Client: My target is LivF from an unclassified Bacillota, the ATP-binding protein of a high-affinity branched-chain amino acid transporter.

Its sequence: MLEVRDLSVSYKGIPALRRVSLDVKQGEVVSVLGPNGAGKTTLLNAISGLVKPEADSSIRFVGKELVGQTPDVVVEAGVVQVPEGRQIFAELTVLENMEVGAVRRRDRKGIAKDIADMFDIFPELRGREKQYGGTLSGGEQQMLAIARALVAAPKLIMIDEPSMGLAPVVVQRIFRLIRDVITKRGVTVLLVEQNTALSFAVSDRAYILTQGSVAMQGTVEELSRDQRVKETYFRGRGGNQ

My starting minibinder, 77 residues long: DDDDDKDKKLEKKLMKIFESYLDYAKKNGLDADEFEEPYDEFKDYYDKNGGKDSYRQKVKMAVFIQQIEQYISQQNQ

What is the site like?

Consultant: It spans helices and loops, mixing hydrophobic side chains with charged ones, and the binder meets it with helices 1 and 3. Every structure and binding outcome we discuss is a computational prediction, not a measurement.

Client: Binder Lys60, in helix 3, rests against target Asp72. Is the K60E mutant predicted to strengthen or weaken binding?

Consultant: Predicted to weaken it. No reliable pose emerges, though an acid beside Asp72 would plausibly be repelled. The starting design remains the template, meaning the best so far, on which each mutant is built.

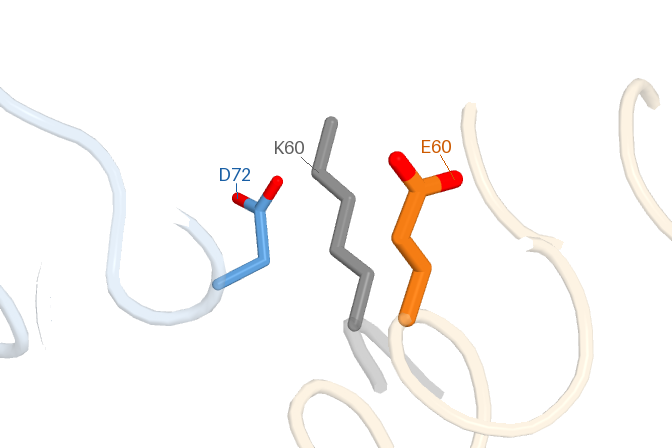
K60E near target Asp72, with the old side chain gray, the new one orange and the target's residues blue. Only one of the repeated predictions is pictured each time, with dashes for its possible hydrogen bonds; the text counts only contacts that most of the models share.

Client: Binder Val59, in helix 3, touches target Asp72, Val75, Val103 and Arg104. Does V59N push affinity up or down?

Consultant: Neither direction, the predictions suggest. Asparagine keeps Arg104 and hydrogen-bonds to the Asp72 backbone, but leaves both valines, and binder Arg56 loses its salt bridge to Asp72. Gains and losses may cancel. The template stays.

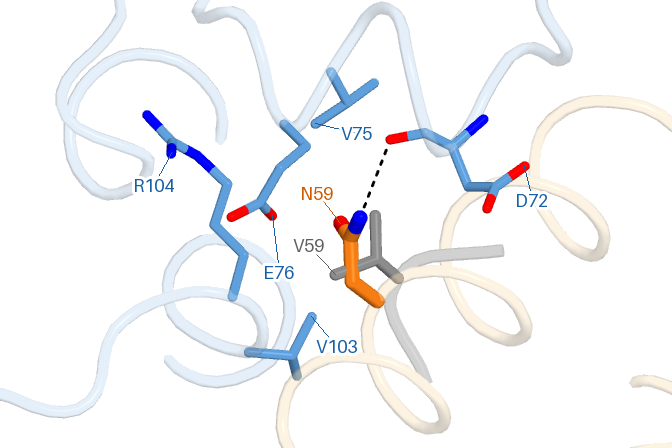
V59N among target Asp72, Val75, Glu76, Val103 and Arg104.

Client: Binder Ser73, late in helix 3, has no consistent target contact. Is S73Y worth pursuing?

Consultant: Yes, it is predicted to bind better. Tyrosine lies against the target loop at Glu84, Gly85 and Gln87, its ring probably spanning a gap that serine cannot. This mutant becomes the template.

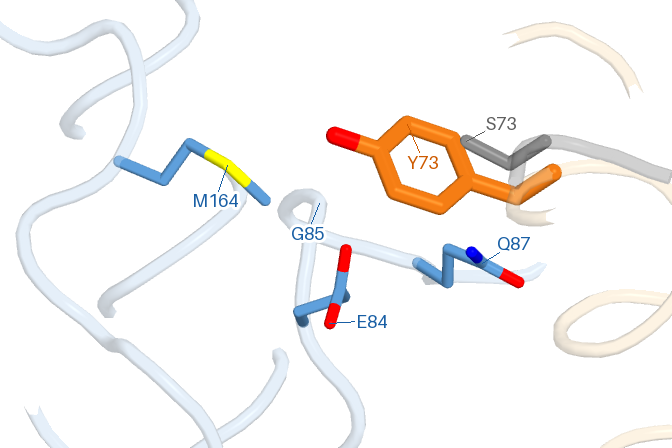
S73Y with target Glu84, Gly85, Gln87 and Met164.

Client: In helix 3, binder Tyr55 hydrogen-bonds to target Glu76 and the Arg104 backbone, and touches Arg106. Binder Gln66 hydrogen-bonds to the target's Gln81 backbone and touches Pro83. Is Y55R with Q66D a help, a hindrance or neither?

Consultant: Neither, really, for predicted binding. Arg55 forms a salt bridge with Glu76 and keeps the backbone bond, but sits near the like charge of Arg106. Asp66 trades the old contacts for target Phe89 and a salt bridge to Arg148. Some packing disappears elsewhere, including binder Ile17 against Phe89 and binder Tyr73 against target Gln87, perhaps offsetting the new charge pairs. Neither swap is kept.

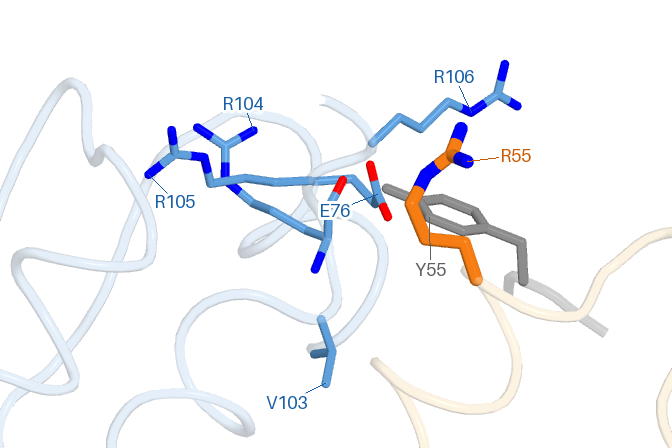
Y55R with target Glu76, Val103, Arg104, Arg105 and Arg106.

Client: Binder Gln74, in helix 3, only grazes target Thr41, Asn45 and Glu84. Does Q74K strengthen or weaken binding?

Consultant: It is predicted to weaken it. Lysine finds no lasting partner, and binder Tyr73 loses Glu84, although binder Leu10 gains target Glu99. A neutral amide may suit this polar edge better. Gln74 stays.

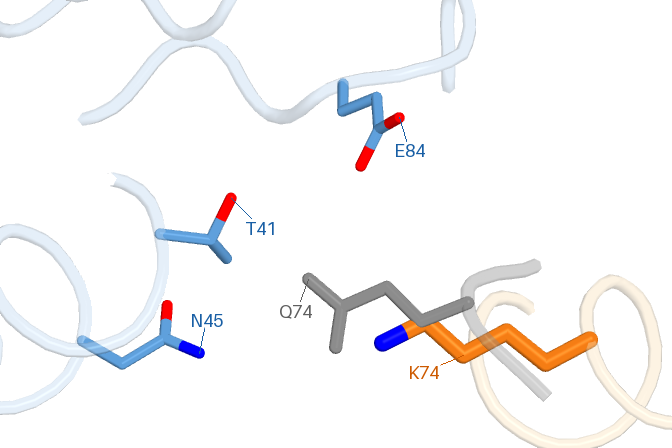
Q74K near target Thr41, Asn45 and Glu84.

Client: Back to binder Val59, against target Asp72, Val75, Val103 and Arg104. In your opinion, does V59I move affinity up or down?

Consultant: Down, as computed. The pose is too uncertain for contacts to explain why, so the extra bulk is only a suspect. The template keeps valine.

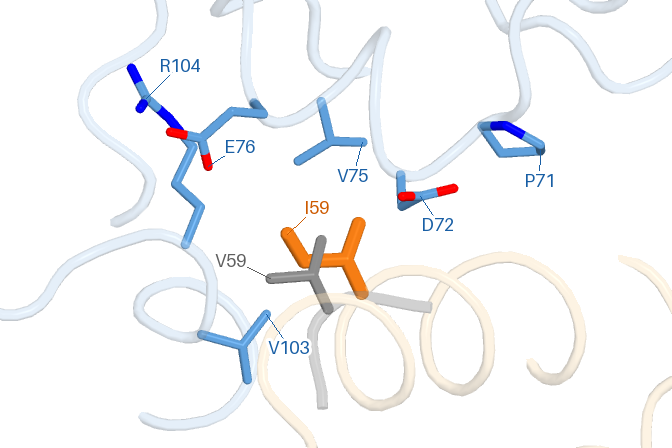
V59I among target Pro71, Asp72, Val75, Glu76, Val103 and Arg104.

Client: Binder Glu69, in helix 3, leans on target Gln87. Is E69Q worth pursuing?

Consultant: Yes, predicted binding is far better. Glutamine keeps Gln87, adds target Phe89 and hydrogen-bonds to the Ile88 backbone. The likely reason is that its amide can donate a hydrogen bond, unlike a carboxylate, and puts no charge beside the ring. Elsewhere, binder Val59 leaves target Asp72 and takes over from binder Tyr55 against target Glu76. E69Q joins S73Y in the template.

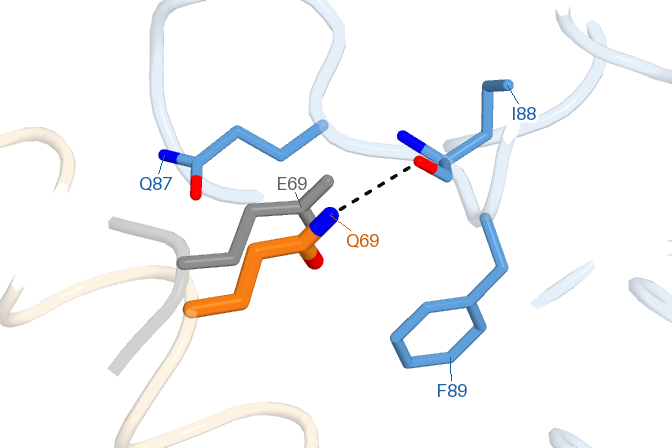
E69Q beside target Gln87, Ile88 and Phe89.

Client: Binder Leu14, in helix 1, touches target Val100, while binder Gln67, in helix 3, touches target Leu50 and Pro71. What is your verdict on L14F with Q67L?

Consultant: A hindrance to predicted binding. Phe14 adds target Leu92 and Leu67 keeps the same partners, so the contacts don't explain the decline, and I can't assign it to either swap. Both are dropped.

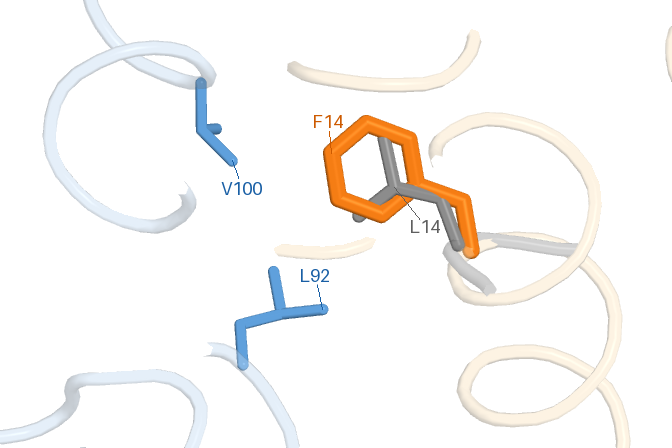
L14F with target Leu92 and Val100.

Client: Binder Ile17, in helix 1, nestles against target Phe89, Glu91 and Leu92, and binder Val59 now meets target Glu76 and Arg104. Does I17R with V59R strengthen or weaken binding?

Consultant: It is predicted to weaken it greatly. Both arginines form salt bridges, Arg17 with Glu91 and Arg59 with Glu76, but position 17 gives up Phe89 and Leu92. Charge pairs may be poor compensation for that hydrophobic packing, though either swap could be responsible. The template stands.

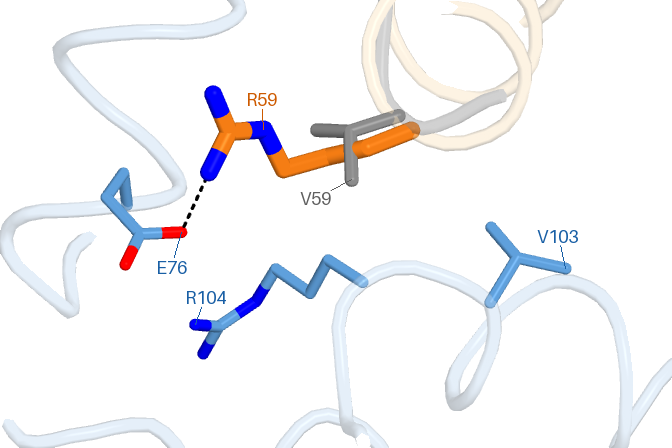
V59R with target Glu76, Val103 and Arg104.

Client: Binder Tyr21, in helix 1, just brushes target Phe89. Does Y21V push affinity up or down?

Consultant: Sharply down, in the predictions. Valine has no stable target contact, and helix 3 contacts shift: binder Ala62 loses target Val103, and binder Phe64 loses target Pro71, among other changes. I infer that the tyrosine helps hold the binder's helices in position. It stays.

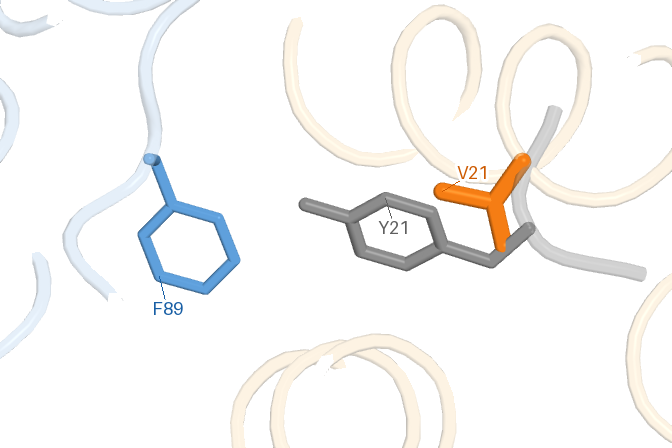
Y21V near target Phe89.

Client: Binder Leu14 still sits against target Val100. Is L14I worth pursuing?

Consultant: Not for binding, which is predicted to stay about the same. Isoleucine also meets Val100 and presumably does the same hydrophobic job. The template keeps leucine.

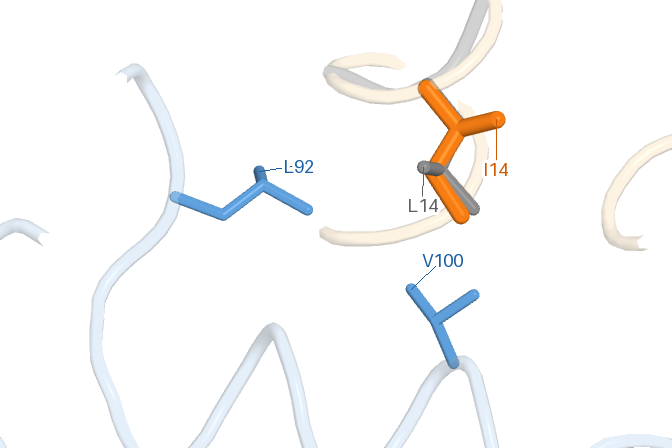
L14I with target Leu92 and Val100.

Client: In this template, binder Tyr55 rests on target Arg106, and binder Ile65, also in helix 3, on target Phe89. Is Y55R with I65V a help, a hindrance or neither?

Consultant: A help, as modelled. Arg55 makes a salt bridge to target Glu76 and a hydrogen bond to the Arg104 backbone, despite nearby Arg106. Val65 keeps Phe89, which binder Leu14 now reaches too, while binder Phe35 and Gln70 gain target Leu50. The new bonds and a closer fit may both contribute. Y55R brings no predicted gain alongside Q66D on the earlier template, and neither swap appears alone, so the credit belongs to the pair. Both enter the template.

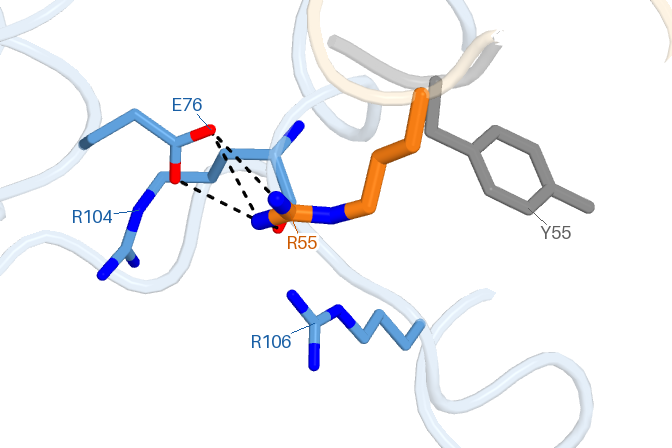
Y55R with target Glu76, Arg104 and Arg106.

Client: Binder Leu22, in helix 1, has no regular target partner, while binder Val59 touches target Glu76, Val103 and Arg104. Does L22I with V59I strengthen or weaken binding?

Consultant: Neither; predicted binding stays about the same. Ile22 likewise finds no partner, and Ile59 keeps Val103 and Arg104 but loses Glu76. Since V59I alone fares worse on an earlier template, its effect seems to depend on its surroundings. Neither swap is kept.

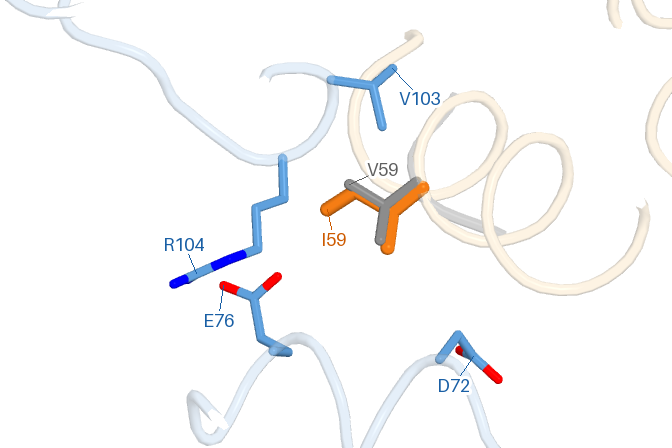
V59I with target Asp72, Glu76, Val103 and Arg104.

Client: In helix 1, binder Asp7 forms a salt bridge with target Arg108, and binder Leu10 lies against target Leu92, Glu96 and Val100. Does D7K with L10H send affinity up or down?

Consultant: Far down, by prediction. Lys7 loses the bridge and only skims target Tyr132. His10 leaves the leucine's partners, touching Tyr132 and hydrogen-bonding to target Glu91, and binder Phe35 loses target Leu50. The charge reversal and the lost hydrophobic packing could each be costly. The template is unchanged.

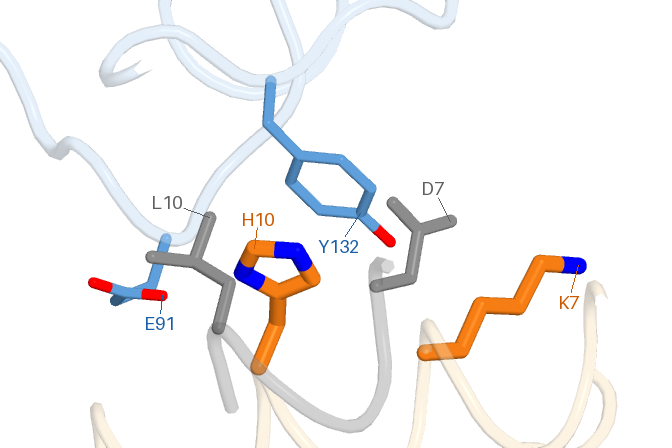
L10H and D7K with target Glu91 and Tyr132, the old binder overlaid on the new pose.

Client: Binder Leu10 thus keeps target Leu92, Glu96 and Val100, and binder Ala62, in helix 3, touches target Val103. Is L10F with A62S worth pursuing?

Consultant: Not for binding; the prediction is essentially unchanged. Phe10 exchanges Leu92 for target Glu99, and Ser62 keeps Val103. Binder Tyr21 gains target Phe89, but binder Asp7 loses its salt bridge and binder Leu14 its packing, so the changes may balance out. Neither is adopted.

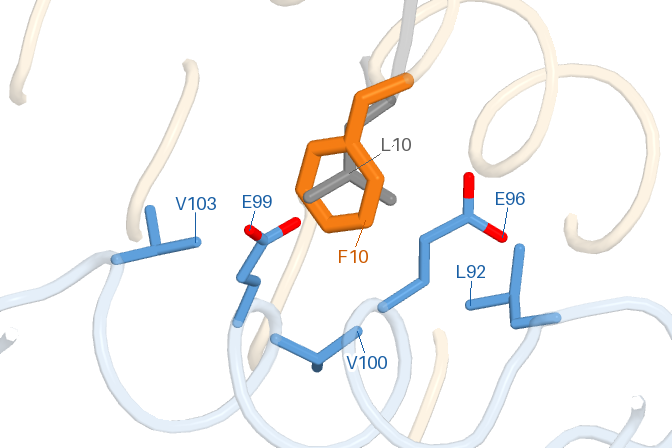
L10F among target Leu92, Glu96, Glu99, Val100 and Val103.

Client: Which design comes out best overall?

Consultant: The template carrying Y55R, I65V, E69Q and S73Y. It is predicted to bind far better than the start, with a confidently modelled interface.

Its sequence: DDDDDKDKKLEKKLMKIFESYLDYAKKNGLDADEFEEPYDEFKDYYDKNGGKDSRRQKVKMAVFVQQIQQYIYQQNQ

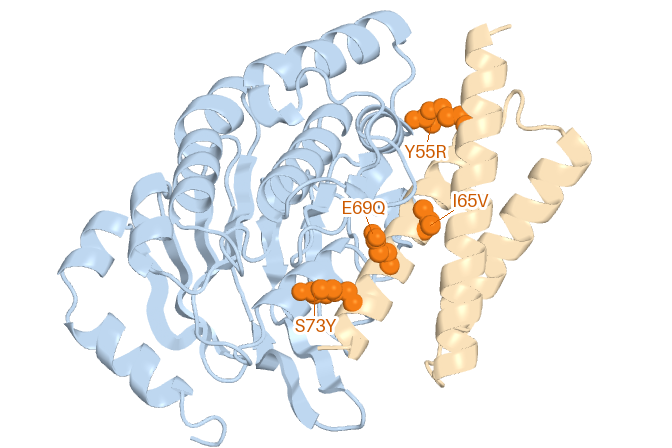
The whole final complex, with the target pale blue, the binder pale orange and the side chains that differ from the start as orange spheres.

Client: So what does this target want from a binder?

Consultant: The predictions favor a helix 3 that engages the target loop from Glu84 to Phe89. The clearest evidence is for a neutral amide at binder position 69, bonding to the Ile88 backbone, and a tyrosine at 73. Arg55, facing target Glu76, is favored together with Val65 against Phe89.

On helix 1, they favor hydrophobic side chains at 10, 14 and 17 covering target Phe89, Leu92 and Val100, with acids at 3 and 7 facing target Arg108, though this rests largely on contacts and paired swaps. Binder Tyr21 and Gln74 are worth keeping even where their contacts look light, and nothing tried at 59 beats valine.

They disfavor an acid at 60 beside target Asp72, lysine at 74 and valine at 21. They also warn against trading hydrophobic packing for polar contacts: the mutants carrying His10 or Arg17 make new bonds to the target, yet are predicted to bind far worse.